# Reading a minibinder's interface with a carboxymuconolactone decarboxylase

Let's begin with a threonine. It sits on a strand of our target, a carboxymuconolactone decarboxylase from Pseudonocardiaceae, offering both a side chain to lean on and a backbone that can form hydrogen bonds.

Here is the target: MHNRHYAANRTLIVQCRPASAGESRMSDEMARPHERGRDTFAELVEGGKERLDHLFRASPGLAELAVGTVYGHLSHRPALDERTREAVAIAAIVAADCWESPLSVHVRTGLAAGLTPAEISEILVETAAFAGFPRAVSAVSKLPDLFAEAGSPVPPEPAPREVLLNALDHEELQGLSGYEVQVLTTGSNTAVALFREADGTLVASAQADTTGRKIKKVTVLR

And here is our starting minibinder, 65 residues long: MDPNLTKKERRQVIAQGMVTSLQGNIRSYKALLAASSDPGLRRLYREEIQNNKDAIVVIREMEAQ

In silico complex, binder last:
Amino acid sequence: MHNRHYAANRTLIVQCRPASAGESRMSDEMARPHERGRDTFAELVEGGKERLDHLFRASPGLAELAVGTVYGHLSHRPALDERTREAVAIAAIVAADCWESPLSVHVRTGLAAGLTPAEISEILVETAAFAGFPRAVSAVSKLPDLFAEAGSPVPPEPAPREVLLNALDHEELQGLSGYEVQVLTTGSNTAVALFREADGTLVASAQADTTGRKIKKVTVLR
Amino acid sequence: MDPNLTKKERRQVIAQGMVTSLQGNIRSYKALLAASSDPGLRRLYREEIQNNKDAIVVIREMEAQ
């Protein structure tokens, strides 16, 4: 649909008449959006040529519409930057539960557009609030493999207890390094540390809120 | 927190905040447990519930000191 609105000169009001015969035909570059879309897809997606060949063999009409629209037209529209466009695509694909191949493609093109693995994971966290947790959890479970396939492997996010165990030198925990410590994960982003003397006497407890691999906040009871 | 609280009152406020948070987690995990049929997830949710309960007990014991 590159073809036309009344896009050009307003003074053509004399010319508010329909373009003669139509909509002057697209230039050669504009007549083949699916070719531009194929080139864009093949550059962005490993194995893209093979995926395109399979898709075009199975359904040429759907393939031309999908590839031409998304990669031949939408990806070239100026109002959104590519990062934002990919974030929207990822969220919409997860929300629509159409996840297998489209999610794999858009994780890869999202990374190529400059989204980080952490940002893609966060997009799925945000998506859960609007599309439901089962879909978001299912999609998140695929991310480690999808990142690895895209050449951006990320270790699994550590449990909150591991984050707190690795941050016992935190400013709020000063003076507690000589005690025995037990750390428990208490939520998806929370952990508790219990500090005891060798005889078991409790001397402090701390509750930590975590974000990824970092401590966000620590509250200490002494 | 009110800067005029005694040490005991400050400890009570902190402990209450921690316990409230842990009790909220227990409610959430109990709801997840009731909705799940996957044995692995059920085991995880029970473990998390127990971690929160254990922490509450310890925090209340500290508060009483």
């Amino acid at each position: 649909m590159h073809n036309r609105h009344y896009a050009a000169n307003r003074t053509l009001i004399v010319q508010c008449r329909p373009a003669s015969a139509g909509e002057s035909r697209m230039s050669d570059e504009m007549a083949r959006p699916h070719e531009r879309g194929r080139d864009t897809f093949a550059e962005l997606v490993e194995g893209g040529k093979e995926r395109l060949d399979h898709l075009f063999r199975a359904s040429p009409g759907l393939a031309e519409l999908a590839v031409g629209t998304v990669y031949g037209h939408l990806s070239h529209r100026p109002a959104l930057d590519e990062r934002t466009r990919e974030a929207v695509a990822i969220a919409a694909i997860v929300a629509a539960d159409c996840w297998e191949s489209p999610l794999s493609v858009h994780v890869r093109t999202g990374l190529a557009a400059g989204l980080t693995p952490a940002e893609i994971s966060e997009i799925l966290v945000e998506t859960a609030a609007f599309a439901g947790f089962p879909r978001a959890v299912s999609a998140v479970s695929k991310l480690p493999d999808l990142f690895a396939e895209a050449g951006s492997p990320v270790p699994p996010e550590p449990a909150p207890r591991e984050v707190l165990l690795n941050a016992l030198d935190h400013e709020e925990l000063q003076g507690l390094s000589g005690y025995e410590v037990q750390v428990l994960t208490t939520g998806s982003n929370t952990a508790v540390a219990l500090f005891r003397e060798a005889d078991g006497t409790l001397v402090a407890s701390a509750q930590a809120d975590t974000t990824g691999r970092k401590i966000k906040k620590v509250t200490v009871l002494r | 927190m009110d800067p005029n609280l005694t040490k005991k009152e400050r400890r009570q406020v902190i402990a209450q905040g921690m316990v409230t948070s842990l009790q909220g987690n227990i409610r959430s995990y109990k709801a997840l447990l009731a909705a799940s049929s996957d044995p692995g997830l059920r085991r995880l949710y029970r473990e998390e519930i127990q971690n929160n309960k254990d922490a509450i007990v310890v925090i209340r014991e500290m508060e009483a000191q």

That threonine is target Thr186. The binder's first helix runs past it and target Gln207 and Leu221, while the second covers target Leu194 and Leu202. All the structures we discuss are modelled, and every verdict on binding is a prediction from those models, not a measurement. We compare each variant with the baseline, the best design so far.

## 1. Leucine in place of Val58

Binder Val58, on the second helix, rests against target Leu194 and Leu202. With leucine here, predicted binding is improved, and this becomes our baseline.

Leucine touches the same pair, perhaps with a better fit. Elsewhere, binder Gln65 gains a hydrogen bond to the target's Leu202 backbone and binder Ser21 loses one to target Gln207, so the cause may not be local.

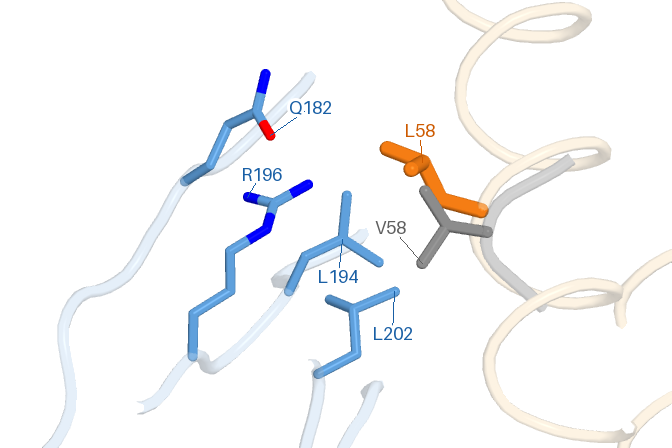
Leucine (orange) replaces binder Val58 (gray) near target Leu194 and Leu202 (blue). Each close-up shows one of several predicted models, with close polar atoms joined by dashes; only those that persist from model to model count as bonds in the text.

## 2. Serine in place of Met18, histidine in place of Asn52

Met18, on the binder's first helix, lies across target Ala206, Gln207 and Thr219 through Leu221. Asn52, on the second, touches target Thr186 and hydrogen-bonds to its backbone. The pair of substitutions is predicted to be strongly deleterious.

The binder shifts: its Ser18 backbone bonds to target Gln207, and its His52 meets target Leu184. Lost methionine packing and lost bonds to Thr186 are both plausible causes.

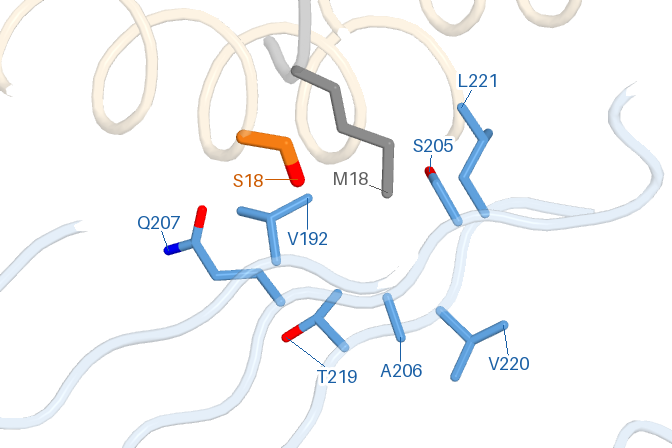
Serine replaces binder Met18 near target Gln207, Thr219 and Leu221.

## 3. Tyrosine in place of Asn25

Binder Asn25, on the first helix, hydrogen-bonds to the backbone of target Thr186. With tyrosine, predicted binding is reduced.

The ring lies against target Thr185 and Thr186, the bond disappears, and the binder repositions. Aromatic bulk seems a poor exchange for a small amide that pairs with the backbone.

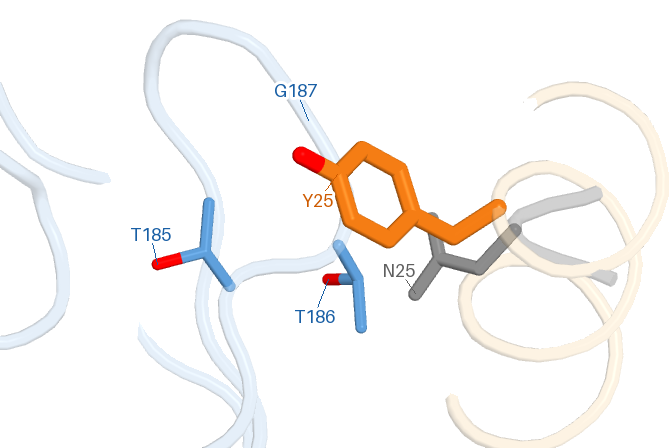
Tyrosine replaces binder Asn25 near target Thr185 and Thr186, with the old binder overlaid on the new pose.

## 4. Asparagine in place of Leu22, glutamine in place of Tyr29

Staying on the binder's first helix, Leu22 touches target Thr186, while Tyr29 touches target Gly187 and bonds to the target's Ser188 backbone. This variant is predicted to be beneficial, and we carry both substitutions forward.

Binder Gln29 now bonds to the Thr186 backbone, binder Asn22 only grazes the target, and binder Glu48 settles against Gly187. Smaller, polar side chains may suit this stretch, though neither substitution can claim the credit alone.

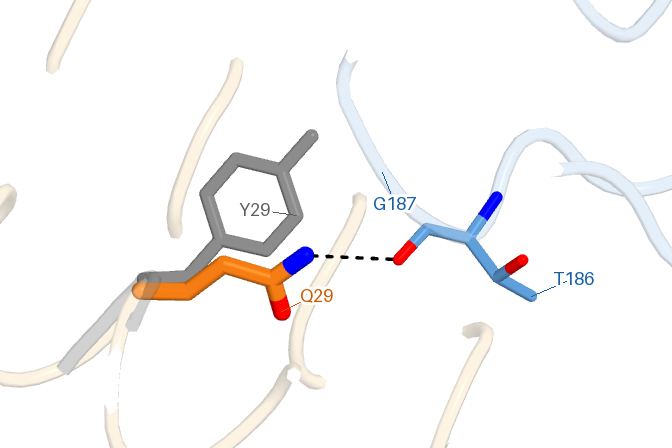
Glutamine replaces binder Tyr29 near target Thr186 and Gly187, with the old binder overlaid on the new pose.

## 5. Leucine in place of Gln29, serine in place of Asp54

Binder Gln29 makes that new backbone bond, and Asp54, on the second helix, just brushes target Leu184. Predicted binding is essentially unchanged, so the baseline stays.

The leucine only skims target Thr186, and the serine finds no lasting partner. The glutamine's bond therefore looks dispensable, unless the serine compensates.

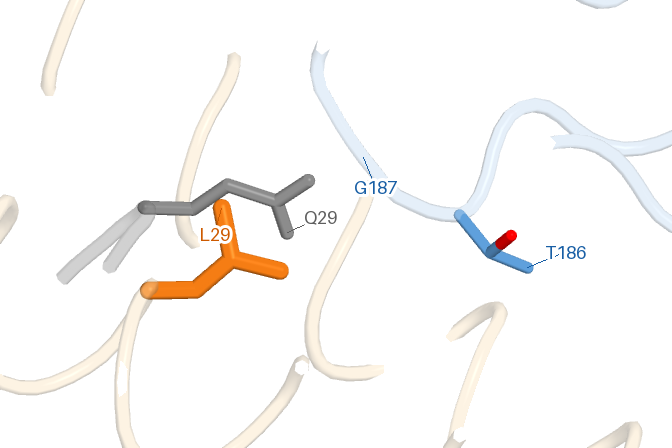
Leucine replaces binder Gln29 near target Thr186 and Gly187.

## 6. Glutamine in place of Ala35

Binder Ala35, on the first helix, has no consistent contact with the target. Glutamine is predicted to be neutral. It reaches target Pro134, but that peripheral contact apparently adds little.

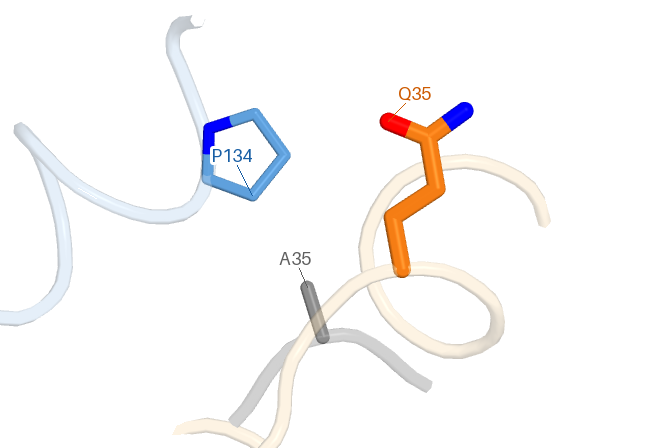
Glutamine replaces binder Ala35 near target Pro134.

## 7. Leucine in place of Met62

Near the end of the second helix, binder Met62 lies against target Leu202 through Ser205, Leu221 and Arg222. With leucine, predicted binding is improved, giving us a new baseline.

Leucine keeps all those partners except Arg222, so added contacts don't explain the gain. Perhaps a less flexible hydrophobic side chain gives up less freedom when it settles here.

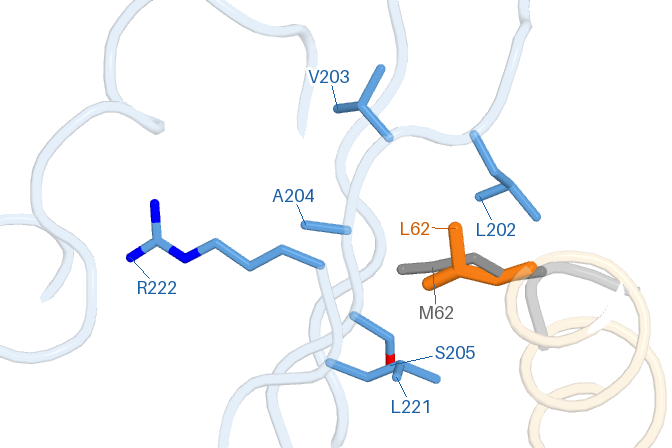
Leucine replaces binder Met62 near target Leu202, Ala204 and Leu221.

## 8. Tyrosine in place of Met18

Back to binder Met18, which now touches target Gln207, Thr219, Val220 and Leu221. Tyrosine is predicted to be deleterious.

Yet it packs here and hydrogen-bonds to the target backbone at Ser205, Gln207, Thr219 and Leu221. Meanwhile, binder Ala55 loses touch with target Val192. Methionine's pliable, nonpolar chain probably fits in a way that extra hydrogen bonds cannot replace.

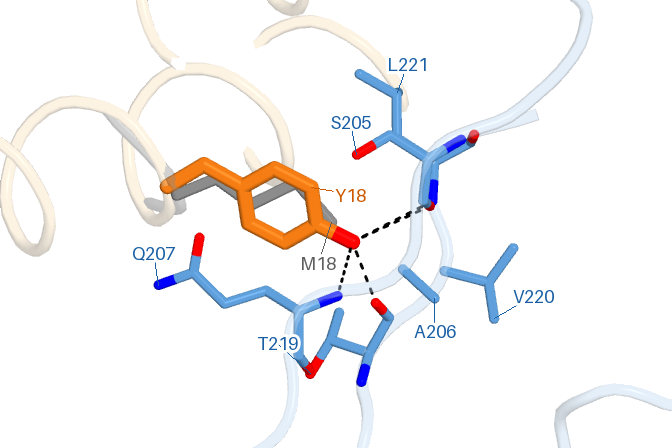
Tyrosine replaces binder Met18 near target Ser205, Gln207, Thr219 and Leu221.

## 9. Methionine in place of Tyr45, lysine in place of Ala55

On the binder's second helix, Tyr45 has no regular target partner, and Ala55 sits against target Val192. Predicted binding is sharply reduced.

The model cannot place this binder reliably, so we have no new contacts to read. A long, charged lysine may not fit where alanine did, although losing the tyrosine could also disturb the binder's fold.

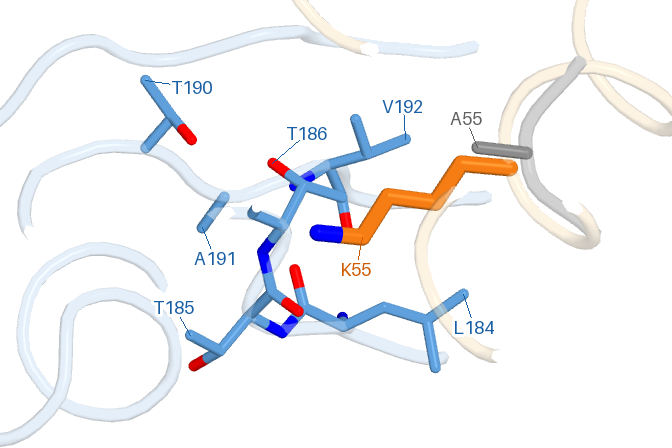
Lysine replaces binder Ala55 near target Leu184, Thr186 and Val192, with the variant overlaid on the earlier pose.

## 10. Threonine in place of Ala55, tyrosine in place of Glu63

Again we start from binder Ala55 against target Val192, while Glu63, farther along the helix, grazes target Leu221. The combination is predicted to be highly deleterious.

Both positions keep those contacts, and binder Met18 loses target Gln207, which hardly explains so large a drop. Crowding by the branched threonine would agree with the lysine result, but the tyrosine remains a suspect.

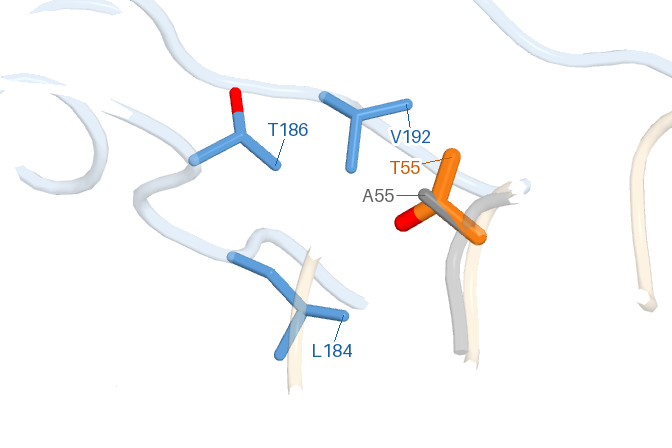
Threonine replaces binder Ala55 near target Leu184, Thr186 and Val192.

## 11. Leucine in place of Ile14

Binder Ile14, on the first helix, leans on target Leu221. Its isomer leaves predicted binding about unchanged. Leucine lightly touches target Thr219, Val220 and Leu221, suggesting that the exact branching matters little.

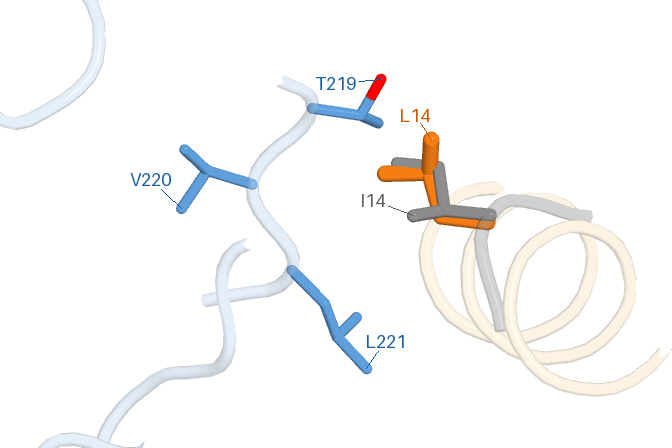
Leucine replaces binder Ile14 near target Thr219, Val220 and Leu221.

## 12. Tyrosine in place of Gln29, methionine in place of Asn51

Binder Gln29 bonds to the target's Thr186 backbone. Binder Asn51, on the second helix, touches target Leu184 and bonds to the target's Thr185 backbone. Here predicted binding is reduced.

Tyrosine rests on target Gly187, which binder Glu48 no longer touches, and methionine stays on Leu184. Both hydrogen bonds vanish. Since variant 5 tolerates losing the glutamine's bond, suspicion falls on the asparagine's bond or the tyrosine's bulk.

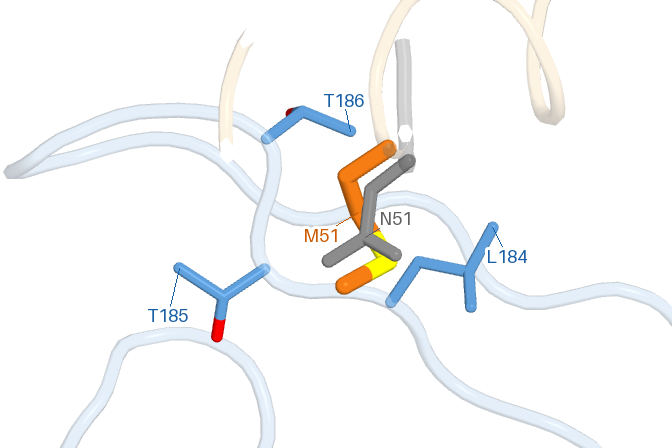
Methionine replaces binder Asn51 near target Leu184 and Thr185.

## 13. Valine in place of Ala35

We return to binder Ala35, still without a steady partner. With valine, predicted binding is effectively unchanged. It meets target Pro134, where a nonpolar contact seems no more useful than glutamine's.

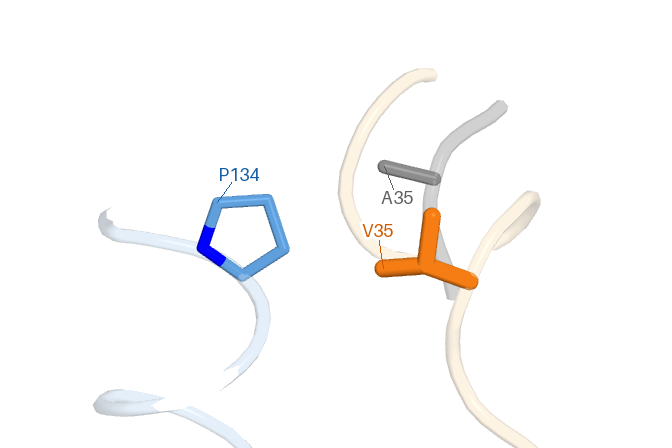
Valine replaces binder Ala35 near target Pro134.

## 14. Leucine in place of Ala35

What about a longer hydrophobic side chain at that same unengaged alanine? The substitution is predicted to be neutral. Leucine reaches target Phe133, so simply touching this outlying patch appears insufficient.

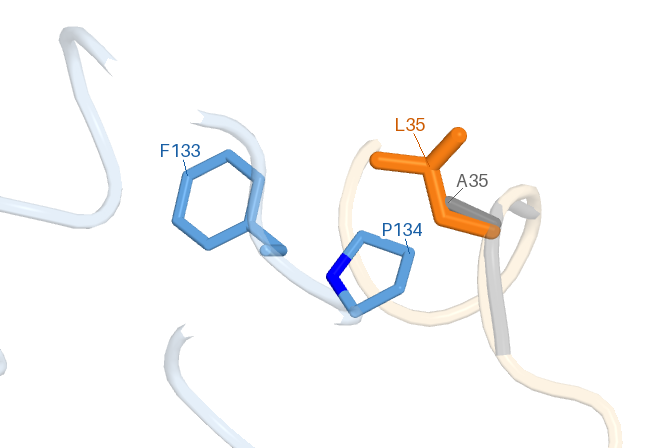
Leucine replaces binder Ala35 near target Phe133 and Pro134.

## 15. Arginine in place of Glu48, alanine in place of Leu58

On the second helix, binder Glu48 touches target Gly187, and binder Leu58 covers target Leu194 and Leu202. Predicted binding comes out roughly unchanged.

Arginine keeps the glycine contact despite the reversed charge, while alanine retains only Leu194. This cautions us against reading variant 1 as a simple reward for size, though these two substitutions might offset each other.

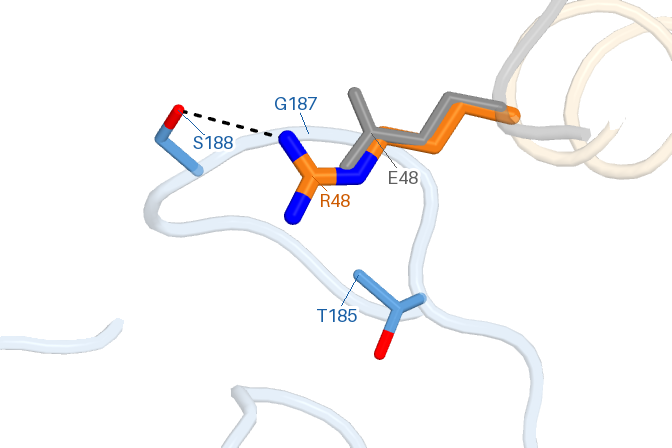
Arginine replaces binder Glu48 near target Gly187 and Ser188.

## 16. Serine in place of Asn22

In the current baseline, binder Asn22 hydrogen-bonds to target Gln207. Serine is predicted to be neutral. It makes no persistent target contact, so that bond probably contributes little, perhaps because water can replace it.

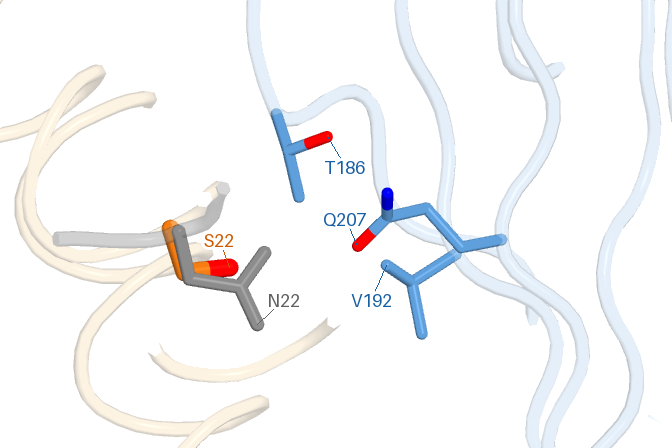
Serine replaces binder Asn22 near target Thr186, Val192 and Gln207.

## 17. Phenylalanine in place of Leu62

Binder Leu62 sits against target Leu202 through Ser205 and Leu221. With phenylalanine, predicted binding is practically unchanged.

The ring trades target Ser205 for Arg222, and binder Met18 picks up target Ala206. This patch seems to accept either hydrophobic shape, and both are less flexible than methionine.

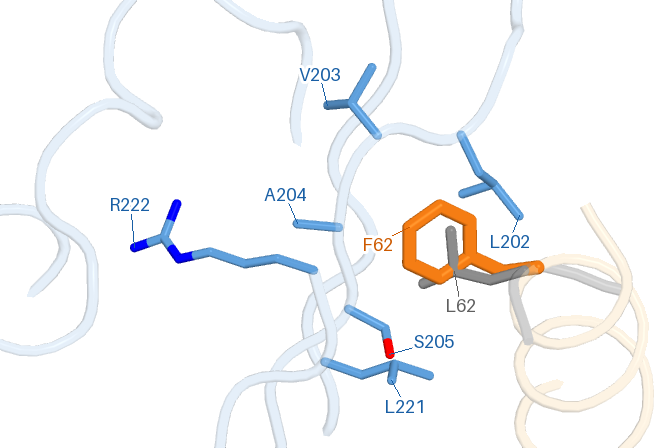
Phenylalanine replaces binder Leu62 near target Leu202, Leu221 and Arg222.

## What this target wants

Our best design is variant 7, whose predicted binding is greatly improved over the start. It carries asparagine in place of Leu22, glutamine in place of Tyr29, and leucine in place of both Val58 and Met62.

Here is its sequence: MDPNLTKKERRQVIAQGMVTSNQGNIRSQKALLAASSDPGLRRLYREEIQNNKDAIVLIRELEAQ

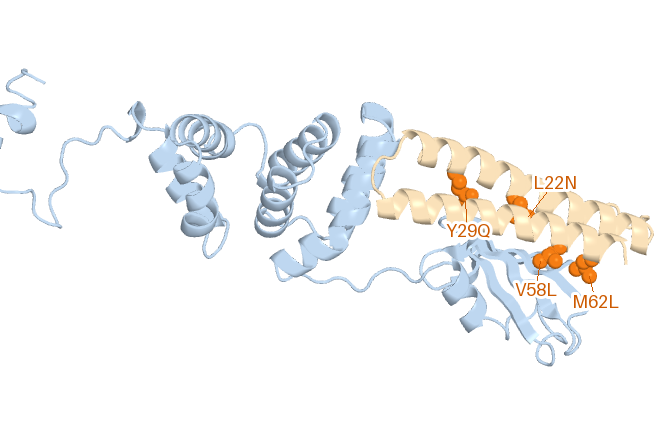
The final complex shows the target in pale blue and the binder in pale orange, with side chains changed from the start as orange spheres.

The predictions favor nonpolar packing around target Leu194, Leu202 and Leu221. On the binder, that means methionine at 18, leucine or phenylalanine at 62, and leucine over valine at 58. Along the target backbone at Thr185 and Thr186, they favor small amides that form hydrogen bonds: binder Asn25 and, judging from paired substitutions, Asn51 and Asn52. Binder Asn22 and Gln29 help as a pair, though neither one's hydrogen bond looks essential, and binder positions 14 and 35 tolerate the alternatives tried.

Finally, the predictions argue against serine or tyrosine at binder position 18, against trading the backbone-bonding asparagines for bulkier residues, and probably against enlarging binder Ala55 where it meets target Val192.